# Editing a nanobody against a PaaI family thioesterase

The target is a PaaI family thioesterase from Weissella ceti.

Target sequence: MTVSKFFHLNAEILTAELVTVTLPITAQTKQPYGVVHGGINALIAEEAASLGANEALKAADRTDVVAVGVDIQTHHLAAVSQGVLEGRATPIHIGGRIQTWKVSIREMITDTPTAFSTVTLTTMPLPK

Starting nanobody, numbered sequentially along the chain: EVQLVESGGGLVQAGGSLRLSCVASGITEERKLQAWYRQPPGNERDWVATIYYEYKFYADSVKGRFTVSRDNAKNTLYLQMNSLEPEDTATYYCWDRDNKIWGQGTLVTVSS

In silico complex, binder last:
């Protein structure tokens, strides 16, 4: 069972210029007080940015490598207790070795911003 | 070309039940997230219920009384409303996020 399957992460838009990822809020995503664990925001940001970075690598014909996270900074905003989280990732800078992406995360039913992240990624040779 | 049509609204006594339907046609995007909203007379449109894949979410005011469901083969979204109260009086709208379209609404009036 992968993280994506366990949390039902779904990529709805997947391009080198824009990635959207959704995650339904369930008991498994919550802390004991019934709000979403802040780490779920970071998980969404990492997933959306990694998918976008890999799309950028494919567009540059770099099929021998994969994007891997180097750094993630997540600013938590509003707390939410139900609904669907959506991360929207767009590139800040796409270099040959280093990419930086921004990710805005919101709860889709109430249109509530829950986090903003920056993600820095590098390339690694594709594991077999 | 995408169109949503609600039906099933009407006048009902408090404590009664209604089932709303929302039939979609001209769908061009996979239907993942659909919702019901309602607009009470003279008020803003309020969220009621959302279905996302198999996950269902409800406003606190309707939990335990309302159930959202769908039949993908018929492109139909449902709202089963039980134990209706006068405060549930509103025009009910369906929303399809993936196709970005609202229905025209169906009026529900709950009399005391």
């Amino acid at each position: 069972m992968t993280v994506s399957k366990f949390f039902h992460l779904n990529a709805e838009i997947l391009t080198a210029e824009l990635v959207t990822v959704t995650l339904p809020i369930t008991a498994q995503t919550k802390q004991p007080y019934g709000v979403v664990h802040g780490g779920i925001n970071a998980l969404i940001a990492e997933e959306a940015a990694s998918l976008g970075a890999n799309e950028a690598l494919k567009a540059a014909d770099r099929t021998d490598v994969v994007a891997v996270g180097v750094d993630i900074q997540t600013h938590h905003l509003a707390a939410v207790s139900q609904g669907v989280l959506e991360g929207r990732a767009t590139p800040i800078h796409i270099g040959g070795r280093i990419q930086t992406w921004k990710v805005s995360i919101r709860e889709m039913i109430t249109d509530t911003p829950t986090a903003f992240s920056t993600v820095t990624l590098t390339t690694m040779p594709l594991p077999k | 070309e995408v169109q949503l049509v609600e039906s099933g609204g009407g006048l009902v006594q408090a404590g009664g039940s209604l089932r709303l339907s929302c039939v979609a046609s001209g769908i061009t995007e996979e239907r993942k997230l659909q919702a019901w909203y309602r607009q009470p007379p003279g008020n803003e449109r309020d969220w009621v219920a959302t279905i996302y894949y198999e996950y269902k979410f409800y406003a606190d005011s309707v939990k335990g009384r309302f159930t959202v469901s769908r039949d993908n083969a018929k492109n139909t979204l449902y709202l089963q409303m039980n134990s209706l109260e006068p405060e549930d009086t509103a025009t009910y709208y369906c929303w399809d996020r993936d196709n970005k379209i609202w229905g025209q609404g169906t009026l529900v009036t709950v009399s005391s």

All structures and outcomes here are computed rather than measured, so every effect on binding is a prediction.

## 1. Y55→G

This mutant scores far below the starting design. The binder's Y55, in CDR2, rests against target H8, P24 and T26. Glycine has no side chain to cover that patch, which probably explains why no reliable binding pose emerges.

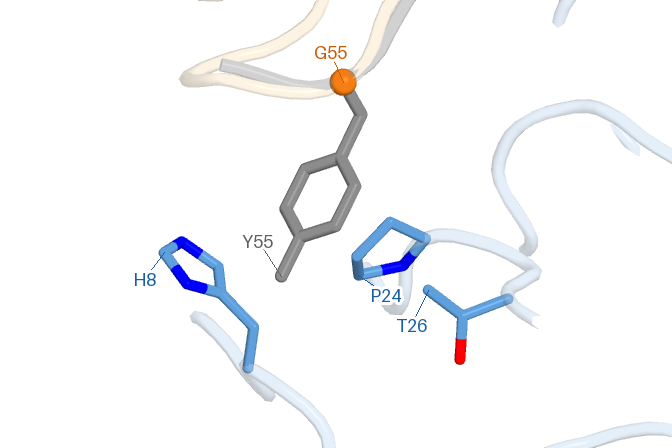
Y55→G overlaid on the starting pose, with the old side chain in gray, the new residue in orange and target H8, P24 and T26 in blue. Here and below, any dashes link polar atoms that lie close in one sampled model; only those that persist from model to model count as bonds in the text.

## 2. L33→P/F57→Y/Y58→H

These edits make a much poorer predicted binder than the start. Originally, binder L33 in CDR1 grazes target V84 and M108. In CDR2, F57 lies across target Q82, G83, V84 and I109, and Y58 makes a backbone hydrogen bond to target Q82. The mutant cannot be placed with confidence. Proline may distort the backbone, but no edit can be blamed individually.

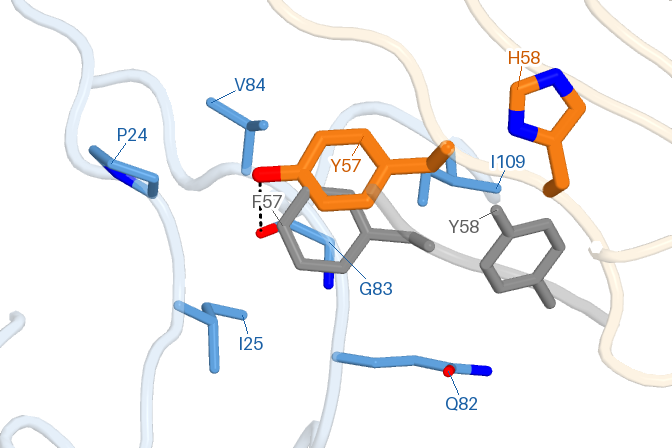
F57→Y/Y58→H beside target Q82, G83, V84 and I109.

## 3. L33→W/F57→H

The pair scores far below the start, and its pose is uncertain. Tryptophan adds bulk near target V84 and M108, while histidine puts a smaller, polar ring where phenylalanine covered target V84 and I109. Either crowding or weaker nonpolar packing could be responsible.

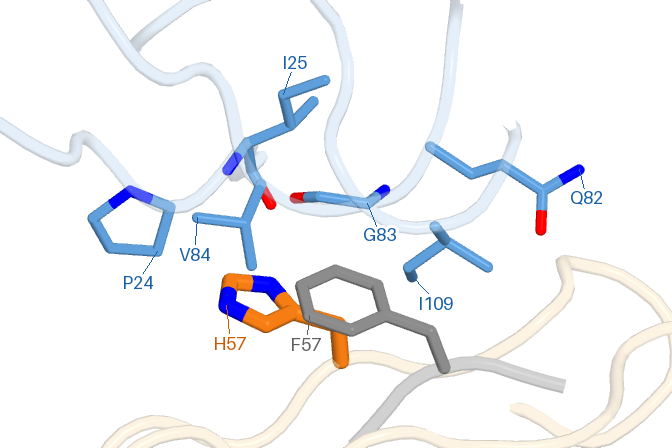
F57→H beside target Q82, G83, V84 and I109.

## 4. Y52→W/Y53→R/F57→M

This mutant is a far poorer predicted binder than the start. In the original CDR2, Y52 hydrogen-bonds to target T22 and sits against P24 and V84, while binder Y53 touches target H8 and N10. With both rings and F57 replaced, no dependable complex remains to show which change matters.

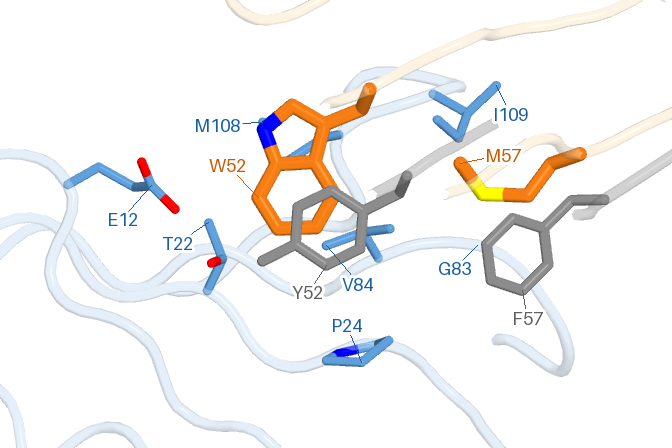
Y52→W/F57→M with target T22, P24, V84 and I109.

## 5. Y55→D/F57→L

Together these edits score far below the start. Aspartate brings a short, charged group to the ring's site on target P24, and leucine gives up the flat face that covered target G83 and V84. Lost aromatic packing plausibly explains the lack of a settled pose.

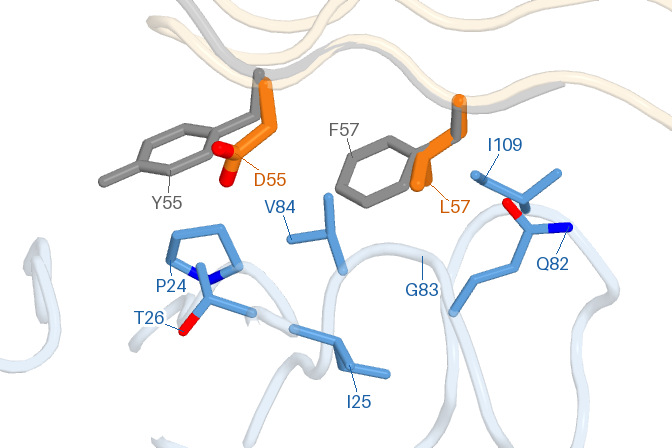
Y55→D/F57→L overlaid on the starting pose, with target P24, T26, G83, V84 and I109.

## 6. F57→E

This edit alone gives a much poorer predicted binder than the start, with no convincing pose. Phenylalanine suits the nonpolar side chains of target V84 and I109. Glutamate probably loses that packing and would have to shed water to occupy the site.

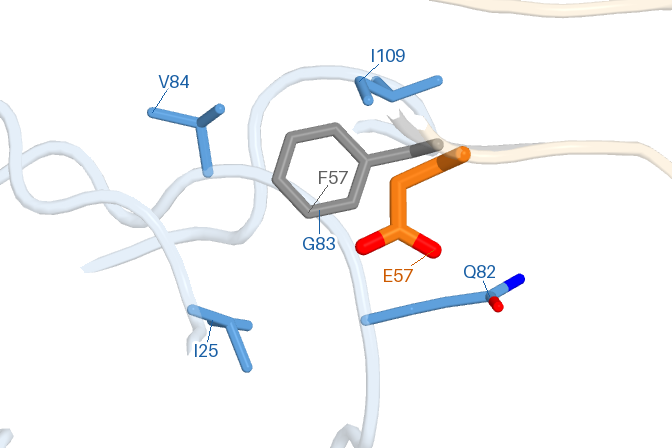
F57→E among target I25, Q82, G83, V84 and I109.

## 7. Y53→R/Y55→D/Y58→K

The mutant scores far below the start, which is still the current lead. Charged residues replace tyrosines that met target H8, N10, P24, T26 and Q82, and the binder's placement becomes uncertain. Losing the ring at binder position 55 might be enough, judging from mutant 1.

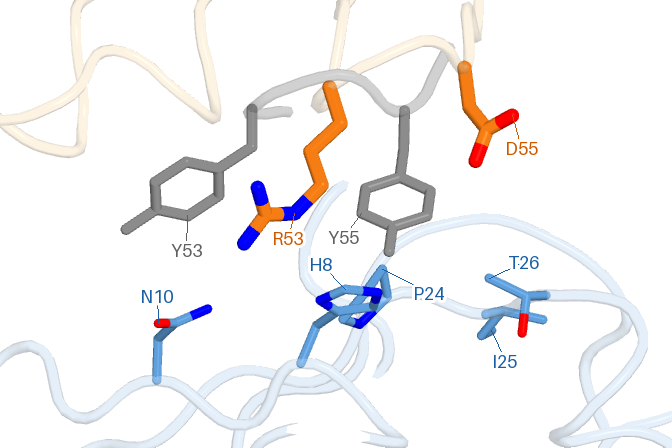
Y53→R/Y55→D near target H8, N10, P24 and T26.

## 8. L33→F

Phenylalanine here scores far above the start, and this mutant becomes the current lead. Where leucine only brushed target V84 and M108, the larger ring packs against them, apparently filling a nonpolar gap. The gain comes even though binder R97, in CDR3, loses its salt bridge to target E12 and now lies near the similarly charged target R106.

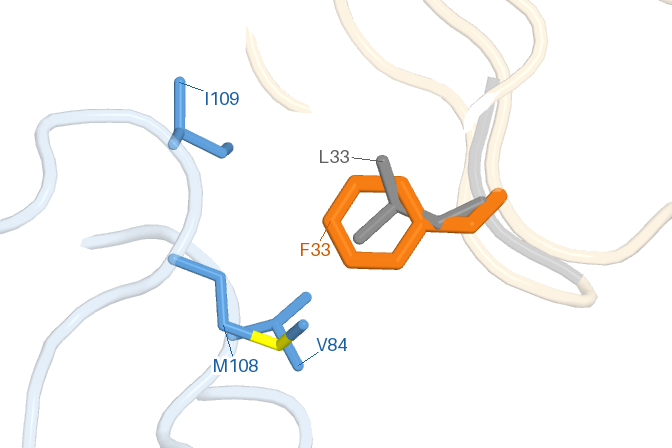
L33→F with target V84, M108 and I109.

## 9. F33→W/Y52→F/Y55→I

This combination is a poorer predicted binder than the current lead. Binder W33 additionally reaches target I109, but other contacts disappear. F52 cannot make the hydrogen bonds to target N10 and T22 that Y52 makes in the lead. I55 keeps target P24 and T26 but loses both packing and a hydrogen bond to H8. Binder R97 also leaves target M108, so the cause is ambiguous.

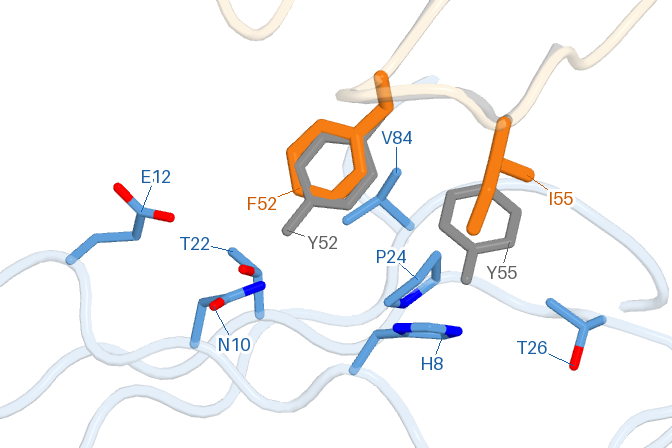
Y52→F/Y55→I with target H8, N10, T22, P24 and T26.

## 10. T50→D/E54→N/R97→W

These edits score far below the current lead and yield no trustworthy pose. In the lead, binder T50 in CDR2 contacts target I109, E54 skims target H8, and R97 leans on target M108. Tryptophan removes the positive charge near target R106, but its bulk, or aspartate beside nonpolar I109, may outweigh any relief.

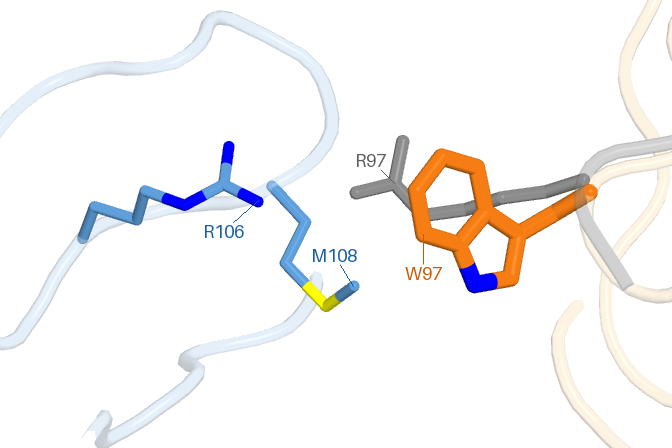
R97→W overlaid on the lead's pose, with target R106 and M108.

## 11. Y52→F/K56→P

The result is a better predicted binder, and both edits enter the current lead. Binder F52 trades hydrogen bonds to target N10 and T22 for packing on T22, while keeping P24 and V84. Binder Y53 gains a hydrogen bond to target E12. Position 56 in CDR2 makes no lasting target contact before or after. Proline might stiffen the loop, but this mutant cannot separate the two effects.

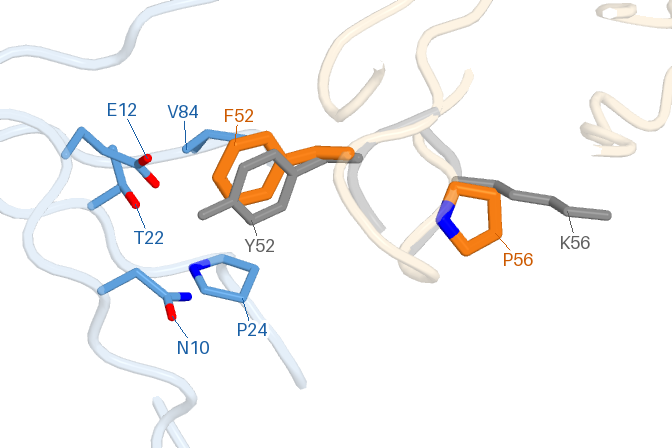
Y52→F/K56→P with target N10, E12, T22, P24 and V84.

## 12. F52→L

Leucine scores far below the current lead, leaving the pose unresolved. It is still hydrophobic, so the surface formed by target T22, P24 and V84 seems to need the reach and flat shape of a ring.

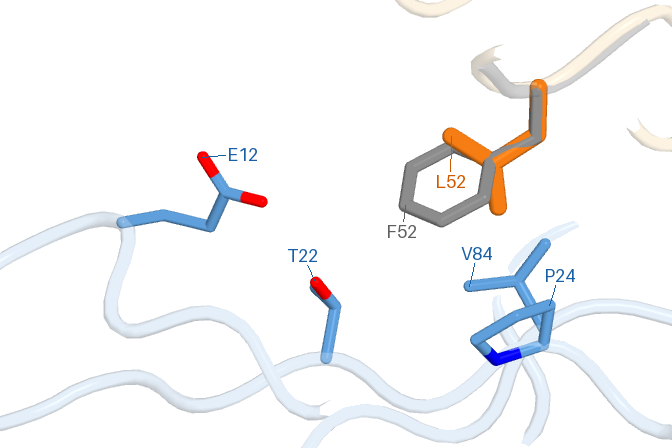
F52→L overlaid on the lead's pose, with target E12, T22, P24 and V84.

## 13. T50→N

This small edit makes a far poorer predicted binder than the current lead, with no reliable pose. Threonine packs against target I109 and has a methyl group suited to that job. Asparagine's polar amide is probably a poor substitute.

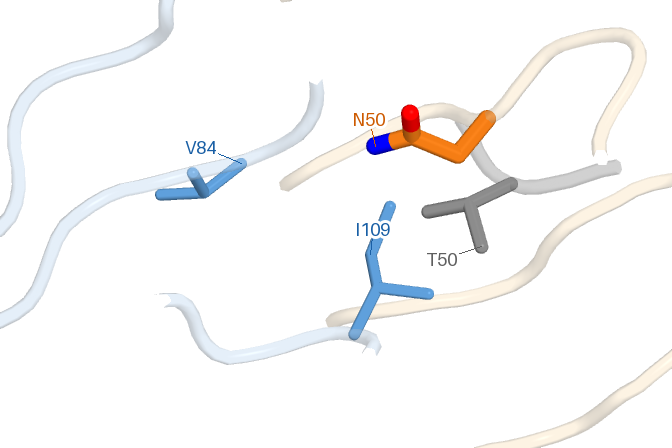
T50→N next to target V84 and I109.

## 14. K32→R/Y55→L

The mutant scores far below the current lead. In CDR1, R32 preserves lysine's salt bridge to target E12 and adds packing there. Binder L55, however, retains only target P24, losing H8 and T26, and binder F33 slips off target V84. The contacts point toward the leucine, although it is not tested alone.

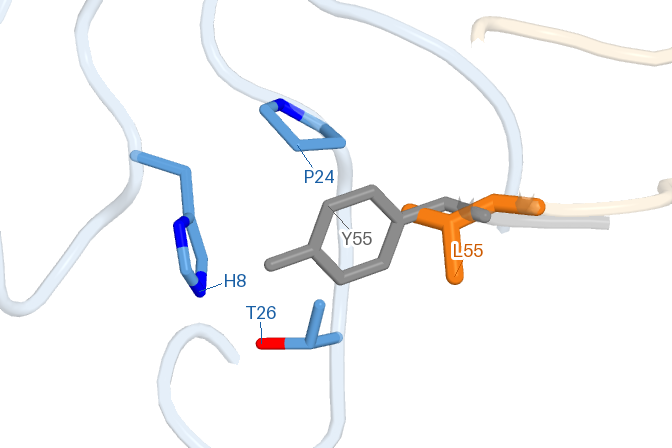
Y55→L with target H8, P24 and T26.

## 15. F52→Y

Restoring tyrosine gives a poorer predicted binder than the current lead. Hydrogen bonds to target N10 and T22 return in place of packing on T22, but perhaps do not repay the cost of taking the hydroxyl out of water. Because binder P56 stays, this comparison isolates a preference for phenylalanine.

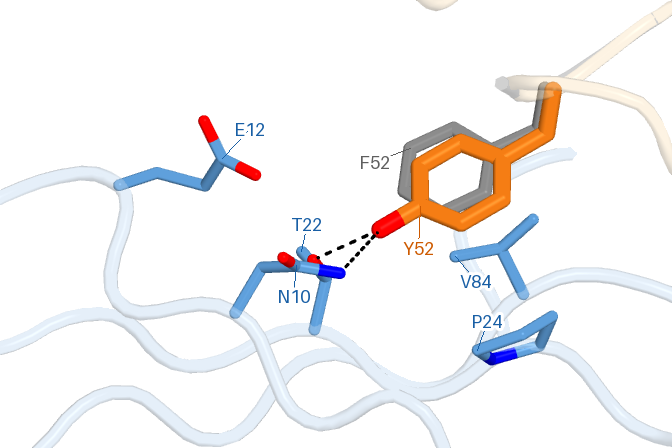
F52→Y with target N10, T22, P24 and V84.

## 16. Y53→R/Y55→F/K100→R

This mutant scores above the current lead and replaces it. Binder R53 forms a salt bridge with target E12, where tyrosine had hydrogen-bonded to E12 and packed on N10. Binder F55 loses the hydrogen bond to target H8 but still covers H8, P24 and T26. Position 100 in CDR3 has no persistent target contact either way. The salt bridge is a plausible source of the gain, though no edit is isolated. Arginine 53 also appears in mutants 4 and 7, a reminder that a losing combination does not rule out each of its edits.

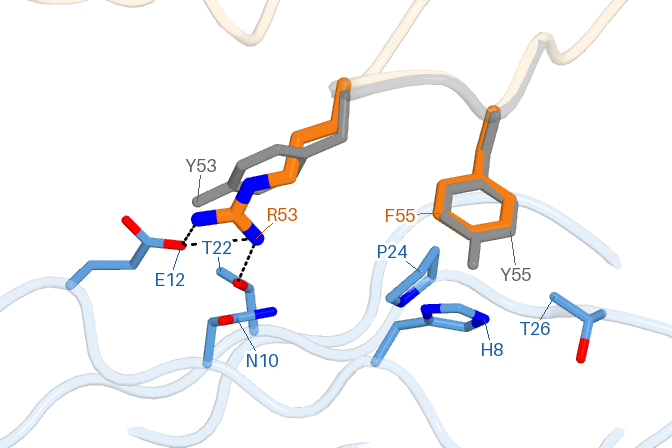
Y53→R/Y55→F with target H8, N10, E12, P24 and T26.

## What this target wants from a binder

Mutant 16 is the best design overall and a far better predicted binder than the start. It carries L33→F/Y52→F/Y53→R/Y55→F/K56→P/K100→R, and its interface is modeled with confidence.

Final sequence: EVQLVESGGGLVQAGGSLRLSCVASGITEERKFQAWYRQPPGNERDWVATIFREFPFYADSVKGRFTVSRDNAKNTLYLQMNSLEPEDTATYYCWDRDNRIWGQGTLVTVSS

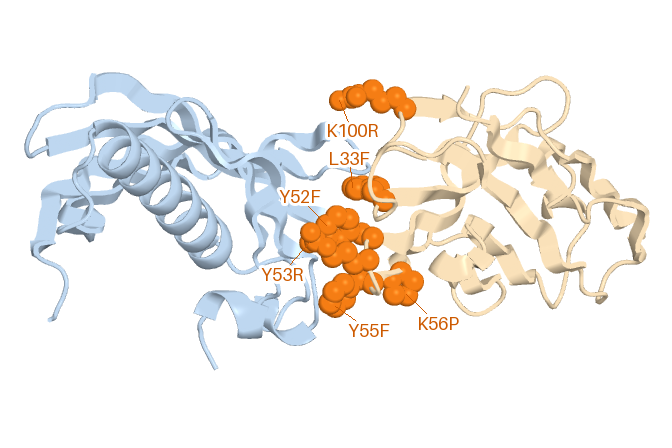
The whole final complex, with the target in pale blue, the binder in pale orange and side chains that differ from the start as orange spheres.

The predictions favor an aromatic surface built from CDR1 and CDR2. Binder F33 covers target V84, M108 and I109; F52 covers target T22, P24 and V84; F55 covers target H8, P24 and T26; and F57 covers target Q82, G83, V84 and I109. Binder T50 and framework W47 add packing around target I109, and binder Y58 keeps its backbone hydrogen bond to target Q82. Alongside this packing, the favored design pairs positive K32 and R53 with target E12.

The predictions disfavor leucine or tyrosine at binder position 52, loss of the ring at 55, glutamate at 57 and asparagine at 50. On this surface, they tend to reward well-fitted nonpolar rings more than additional hydrogen bonds.